Target, a cytoplasmic protein from Anaerolineae (possibly a single domain of it): MKYTVDSDIYSVYPDLYTGIAVLSGVNNSASPPEVVALLAEAEARLRAGGGPRPASEHPHVAAWRAAYSTFGVKPSKYRSAVEALARRVLKGGDLPHINKLVDLGNCLSVKYVLPIAAYDLDRVTGDIVIKFATGDEEFVPLGTTEVEHPEPGEVVYTDSDGKEALSRRWNWRQSDKAKAVEGTERVLLTVEGVNRIPRETVERATKELIELLQQFCGGKAQYFLLHKEEQEAEFEV

Starting binder, a 68-residue minibinder: QKVSEEDLKIIEELMKELIKLANELGDKQAGSALIIAIRFVAKGNAKAAKRWLRKQIKMLKELRDANN

Here is the predicted structure of the unmutated complex.
């Protein structure tokens, strides 16, 4: 299986860094108290470091807002995944507890203020490609059965030879097709930085994510870092 | 794979309109919008290039009308 960022993406986002964690043989179930505590600690640290300030003032959130404007959407209307989490936490809300894979992903997303997503590799058809949408791709939103189509020029994650979207408006919303669930055994997680978010921050967040995932879910892990000079990862699944 | 001459003329006119609107409004995103359209053309996808450019023009017109 291959994970490829289309070279056209780097023509527009030359500072994109994508940390990739591929895990096999994981045990995904309800989060134990230790994982819940890690998530709560990350939430508390964000509240203490940010105070009552809007999430949009965080440098990483601002970087992602700029990335959204660049592919033609209003970031006040369509928020990156990390902005959505940060806003909930800074308003005093707690993030839901779903399962170990999702909750550890959200823990590190809040800790590093980076968007993190998880895809069940048994539900992905063929290779994954990140590209500018043509508008003909099919997308089924999480928790629905209705088909939508991305707009031309937005950033999408695709499978099925680029015909089906796994996420639309980049990390704005994930499809129902490849969501991580209890019983997921093979998973790909992404950690993304754009617009002068340091490469080292993406690397550190991805490596810590792998450590926590192996600690609580088990399995074997592979690490990749994609950027303009290394645009594709190939891995066994 | 190549975009037709007819479609190239349409796309050029759309790009000129986008540049004109962006300059009138002081919008700084036109450069990226043009790059995306050019990449669609390079891949032979005139339909996507036209749909993308028309959307960008519509968004700028709505901004202009909101400023009036």
């Amino acid at each position: 299986m291959k994970y490829t960022v289309d070279s056209d993406i780097y023509s527009v986002y030359p500072d994109l860094y994508t940390g990739i964690a591929v895990l096999s043989g994981v045990n995904n179930s309800a989060s134990p108290p230790e994982v819940v505590a890690l998530l709560a600690e990350a939430e508390a640290r964000l509240r203490a470091g940010g105070g009552p300030r809007p999430a949009s003032e965080h440098p990483h959130v601002a970087a992602w807002r700029a990335a959204y404007s660049t592919f033609g959407v209003k970031p006040s209307k369509y928020r990156s995944a990390v902005e959505a989490l940060a806003r909930r936490v800074l308003k005093g809300g707690d993030l839901p507890h779903i399962n170990k894979l999702v909750d550890l992903g959200n823990c590190l997303s809040v800790k590093y203020v980076l968007p993190i997503a998880a895809y069940d590799l048994d539900r992905v058809t063929g290779d994954i490609v990140i590209k500018f949408a043509t508008g003909d791709e099919e997308f089924v939103p999480l928790g629905t059965t209705e088909v939508e189509h991305p707009e031309p020029g937005e950033v999408v994650y695709t499978d099925s030879d680029g015909k089906e979207a796994l996420s639309r408006r980049w990390n704005w919303r994930q499809s129902d097709k490849a969501k991580a669930v209890e019983g997921t055994e093979r998973v790909l997680l992404t950690v993304e930085g754009v617009n002068r978010i340091p490469r080292e921050t993406v690397e550190r967040a991805t490596k810590e994510l792998i450590e926590l995932l192996q600690q609580f879910c088990g399995g074997k892990a592979q690490y990749f870092l994609l950027h303009k000079e290394e645009q594709e990862a190939e891995f066994e699944v | 794979q190549k975009v037709s001459e007819e479609d190239l003329k349409i796309i050029e006119e759309l790009m000129k309109e986008l540049i004109k609107l962006a300059n009138e409004l002081g919008d700084k995103q036109a450069g990226s919008a043009l790059i995306i359209a050019i990449r669609f053309v390079a891949k032979g996808n005139a339909k996507a290039a036209k749909r993308w450019l028309r959307k960008q023009i519509k968004m700028l017109k709505e901004l202009r009308d909101a400023n009036n």

The site comprised the target's helical residues Asp8, Ser11, Val12, Ser69, Thr70 and Phe71, strand residues Phe132, Ala133 and Gly153, and loop residues Asp6, Gly72, Lys74, Thr134, Glu151 and Pro152. The binder met it with helices 2 and 3. All structures and binding effects described here were predicted, not measured.

The first candidate, F40I+R51N+K55H, was strongly disfavored by the calculation. In the starting binder, Phe40 on helix 2 covered the target's Phe132, Ala133, Thr134 and Gly153. On helix 3, Arg51 rested on target Pro152, and Lys55 formed a salt bridge with target Glu151. The mutant could not be placed reliably. Losing an aromatic ring and a charge pair together may have been too much.

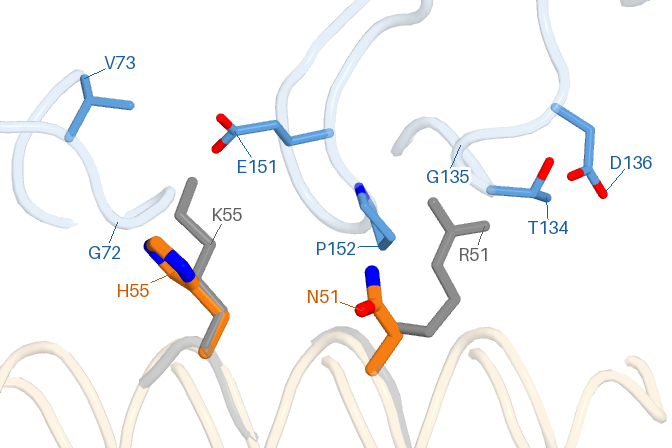
K55H and R51N overlaid on the earlier pose near target Glu151 and Pro152, with old side chains gray, new ones orange and target residues blue. Dashes in these pictures mark polar contacts in a single prediction; the description keeps to bonds found in a majority of the models.

S32A+I36V+M59E was disfavored relative to the starting design. On helix 2, Ala32 only grazed the target, as serine had, while the shorter Val36 kept target Phe132 but lost Val12. On helix 3, Glu59 gave up methionine's contact with target Gly72 and merely brushed Lys74. Thinner hydrophobic packing was a plausible cause.

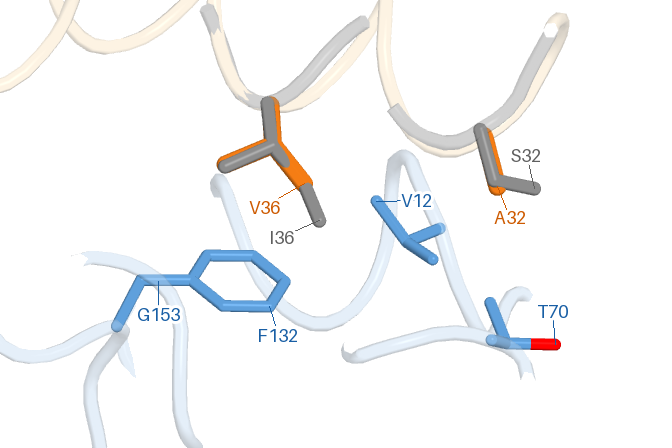
I36V and S32A beside target Val12, Thr70 and Phe132.

The calculation strongly disfavored R39K+K43R+R51N. Binder Arg39 had formed a salt bridge with target Asp8, and Lys43 with both Asp6 and Asp8. The mutations kept these helix 2 charges, yet no dependable complex emerged. Side-chain geometry may have mattered, or the fault may have lain with Asn51, shared with the first candidate.

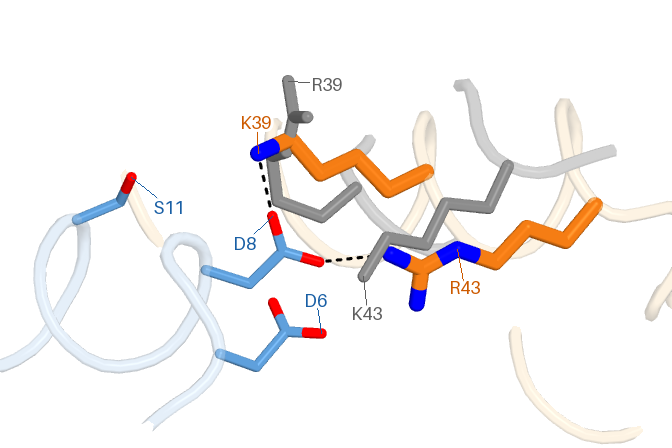
R39K and K43R near target Asp6, Asp8 and Ser11.

E6A+Q29D+W52F was favored and became the baseline. Binder position 6, on helix 1, stayed clear of the interface. On helix 2, Gln29 had only skimmed target Ser69 and Thr70, whereas Asp29 lay against and hydrogen-bonded to both, as suits a carboxylate near hydroxyl groups. On helix 3, Trp52 had touched target Phe71, Gly72 and Gly153, and the smaller Phe52 settled on Pro152 and Gly153. Either interface mutation could have supplied the gain.

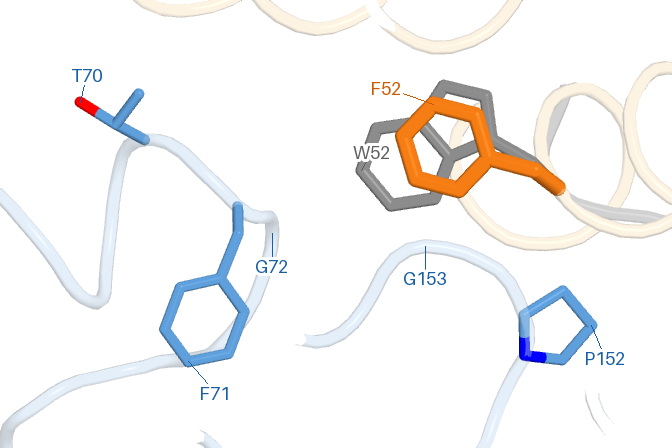
W52F among target Phe71, Gly72, Pro152 and Gly153.

Against this baseline, D29Y+I36H+K55E was heavily disfavored, and its position on the target was uncertain. It replaced the binder's hydrogen-bonding Asp29 with a bulky ring and put polar histidine where Ile36 had met target Phe71 and Phe132. It also turned the partner of target Glu151 into a like charge. Each was a credible liability.

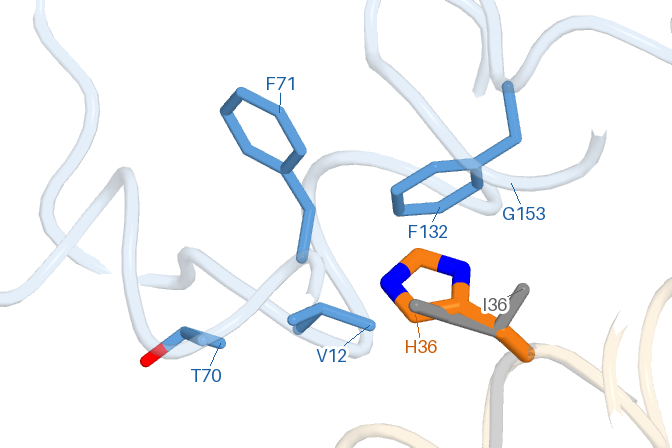
I36H overlaid on the earlier pose near target Val12, Phe71 and Phe132.

R39K+A48D+R51A was also strongly disfavored and yielded no trustworthy complex. Besides altering the binder's link to target Asp8, it put a charge at Ala48, which had sat against target Thr134. It also removed Arg51, which in this baseline touched target Pro152 and paired with Asp136. Adding an acid and removing a base near that aspartate may have caused repulsion.

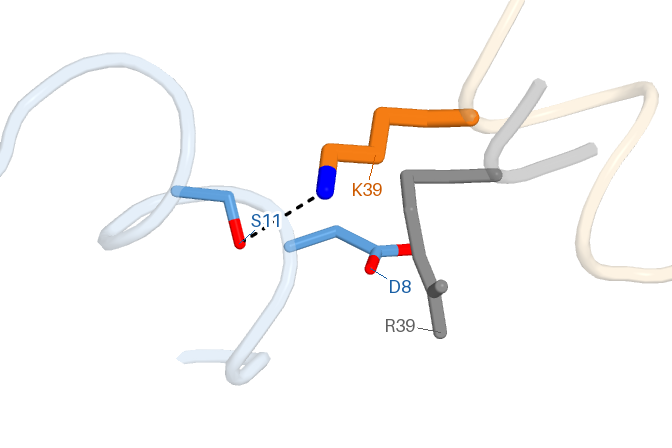
R39K beside target Asp8 and Ser11.

K55R alone left the calculation essentially unmoved and was not kept. Binder Arg55 still lay along target Glu151 but traded the salt bridge for a hydrogen bond to the Gly72 backbone, apparently an even exchange.

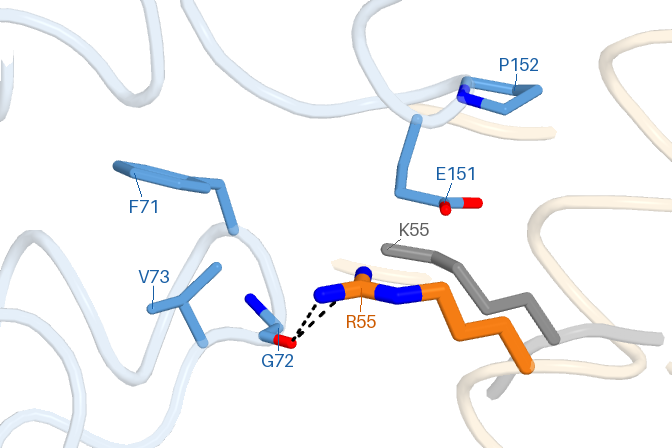
K55R with target Gly72, Glu151 and Pro152.

A33F was favored and carried forward. Ala33, on binder helix 2, had made no consistent contact, while phenylalanine reached target Gly72. Glycine leaves its backbone exposed, which probably gave the ring a flat place to rest. Binder Ser32 gained a hydrogen bond to the target's Thr70 backbone, while Asp29 lost its hydrogen bonds and its packing against Thr70. Those bonds were evidently dispensable in this setting.

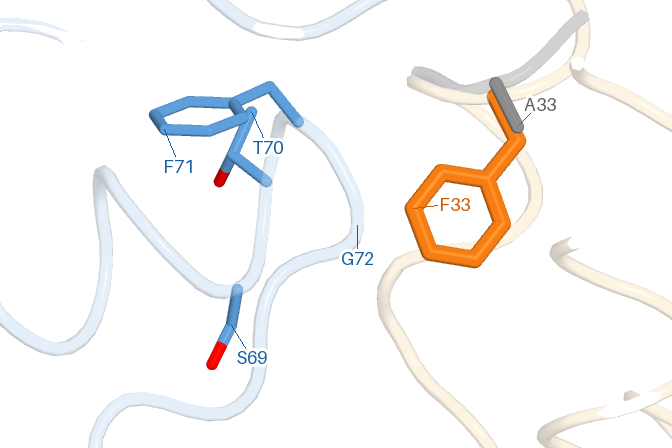
A33F beside target Ser69, Thr70, Phe71 and Gly72.

The calculation disfavored F33M+K47V+R51H. Binder Met33 left target Gly72 and only brushed Ser69 and Thr70. On helix 3, Val47 lost lysine's faint contact with target Asp136, and His51 stayed on Pro152. The binder's Ser32 hydrogen bond and Ala48 contact with Thr134 disappeared, although Asp29 regained Thr70 and Met59 met Gly72. This partial reversal of the previous step suggested that a flexible chain could not replace the ring at 33.

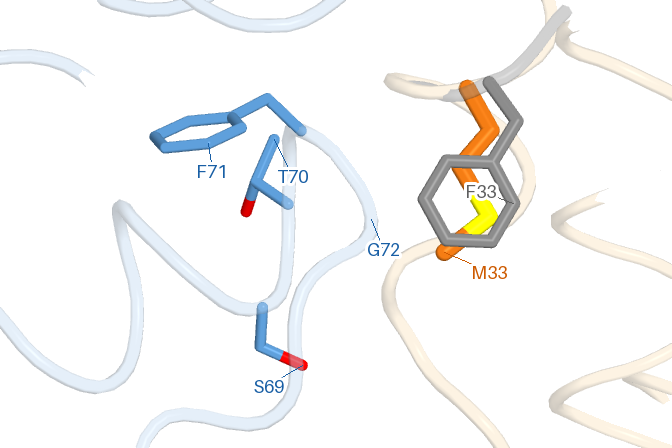
F33M near target Ser69, Thr70 and Gly72.

R39F+R51V came out favored, giving a new baseline. Binder Phe39 gave up the salt bridge to target Asp8 but stayed against that residue and extended to Ser11 and Phe132. Val51 kept the contact with target Pro152, and binder Ala48 moved from Thr134 to join it, while Ile35 drew back from target Val12. Broader nonpolar coverage seemed to outweigh the lost charge pair, though neither mutation was tested alone. Arginine was therefore not essential at either position.

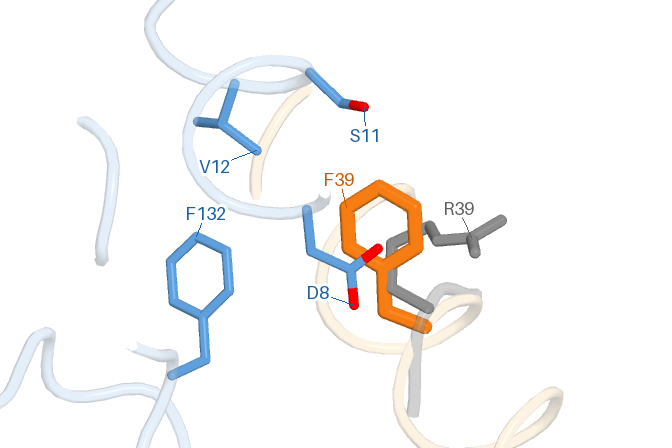
R39F among target Asp8, Ser11, Val12 and Phe132.

K47R+A66E, both on binder helix 3, was neither favored nor disfavored, and the baseline stood. Neither original residue had held the target, and afterwards Arg47 only grazed target Thr134 and Asp136 while Glu66 remained out of contact.

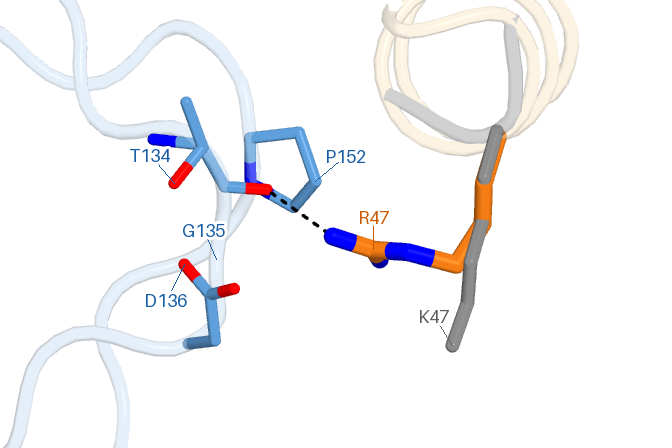
K47R near target Thr134 and Asp136.

I35L, on helix 2, was likewise neutral and was set aside. Isoleucine had skimmed target Val12, whereas leucine lay against Ser11. Binder Asp29 picked up target Thr70, but Phe39 lost Phe132, so gains and losses may have canceled.

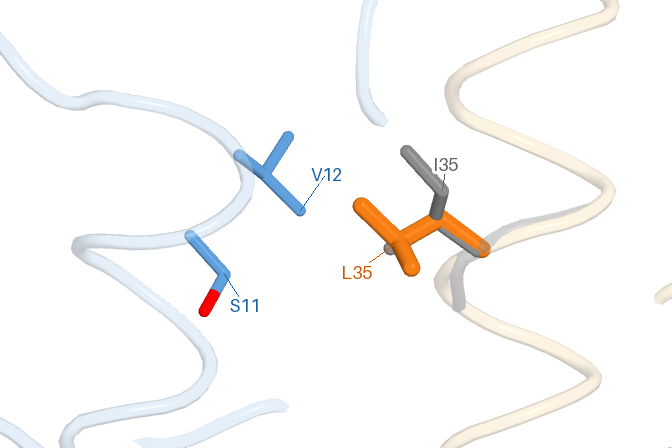
I35L beside target Ser11 and Val12.

K55R, tried on the newer baseline, again made no clear difference and was dropped. This time the binder's arginine preserved both the packing and the salt bridge with target Glu151, suggesting that either long, basic side chain could serve.

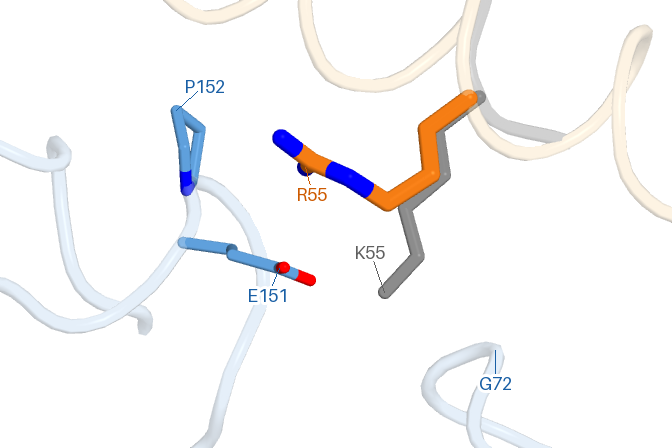
K55R with target Gly72, Glu151 and Pro152.

I35A+F39L+N45W was disfavored. Binder Ala35 fell out of contact, and Leu39 retained target Asp8 but not Ser11 or Phe132. In a binder loop, Trp45 leaned on target Thr134, which asparagine had only grazed. Binder Phe40 gained Phe132 at the expense of Ala133 and Thr134, and Ala48 lost Pro152. The added tryptophan apparently did not compensate for the smaller side chain at 39, and may have displaced Phe40.

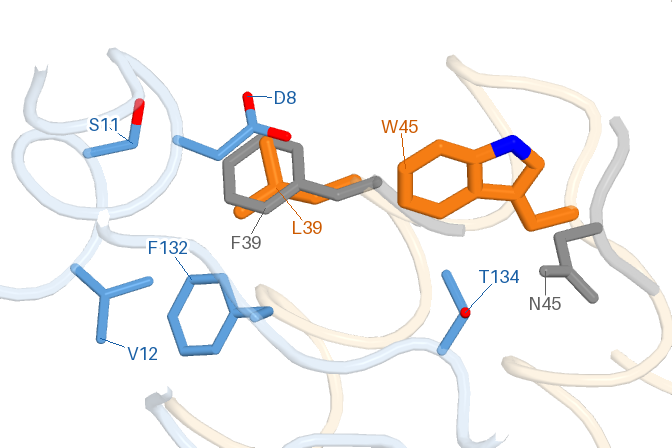
F39L and N45W with target Asp8, Ser11, Phe132 and Thr134.

D29E+I36V+K43I was strongly disfavored, with no reliable binding arrangement. It lengthened the binder's acid at target Ser69, shortened the side chain against Phe71 and Phe132, and removed the salt bridges to Asp6 and Asp8. With Arg39 already gone, losing Lys43 probably left those aspartates uncompensated, although Val36 had also appeared in an earlier disfavored candidate.

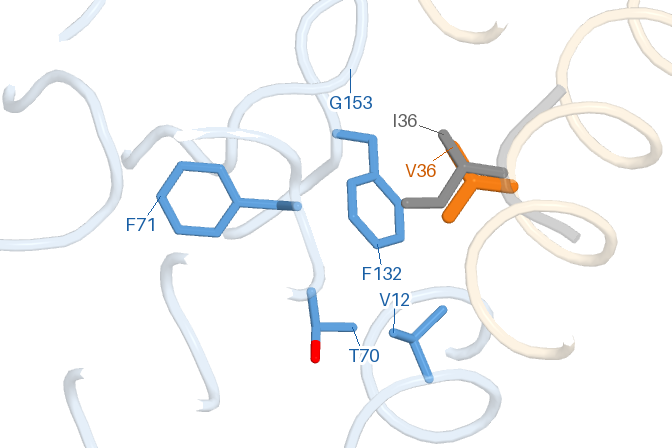
I36V near target Val12, Phe71 and Phe132.

The best design overall carried E6A+Q29D+A33F+R39F+R51V+W52F. The calculation strongly favored it over the start and modelled its interface with confidence.

Final binder: QKVSEADLKIIEELMKELIKLANELGDKDAGSFLIIAIFFVAKGNAKAAKVFLRKQIKMLKELRDANN

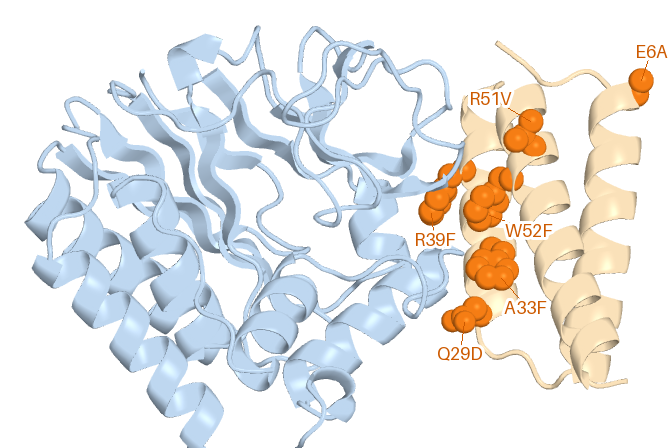
The whole final complex, with the target pale blue, the binder pale orange and side chains that differ from the start shown as orange spheres.

For this target, the predictions favored an aromatic-rich binder face with basic residues at its edges. On helix 2, that meant Phe33 over target Gly72, Ile36 against Phe71 and Phe132, Phe39 across Asp8, Ser11 and Phe132, and Phe40 over Ala133, Thr134, Pro152 and Gly153. On helix 3, nonpolar Ala48, Val51 and Phe52 gathered around target Pro152, with Met59 against Lys74. Binder Lys43 paired with target Asp6 and Asp8, lysine or arginine at 55 met Glu151, and small polar Asp29 and Ser32 faced Ser69 and Thr70. The substitutions tried at binder positions 35, 47 and 66 offered no predicted gain.

The predictions argued against replacing the rings at 33, 39 and 40 with aliphatic chains, shrinking Ile36 or making it polar, removing the positive charge at 43 or 55, and placing acids at 48 or 59. Asparagine or alanine at 51 also appeared only in strongly disfavored candidates. All these cautions came from combined mutations, so only the benefit of Phe33 and the tolerance of Leu35 and Arg55 were seen in isolation.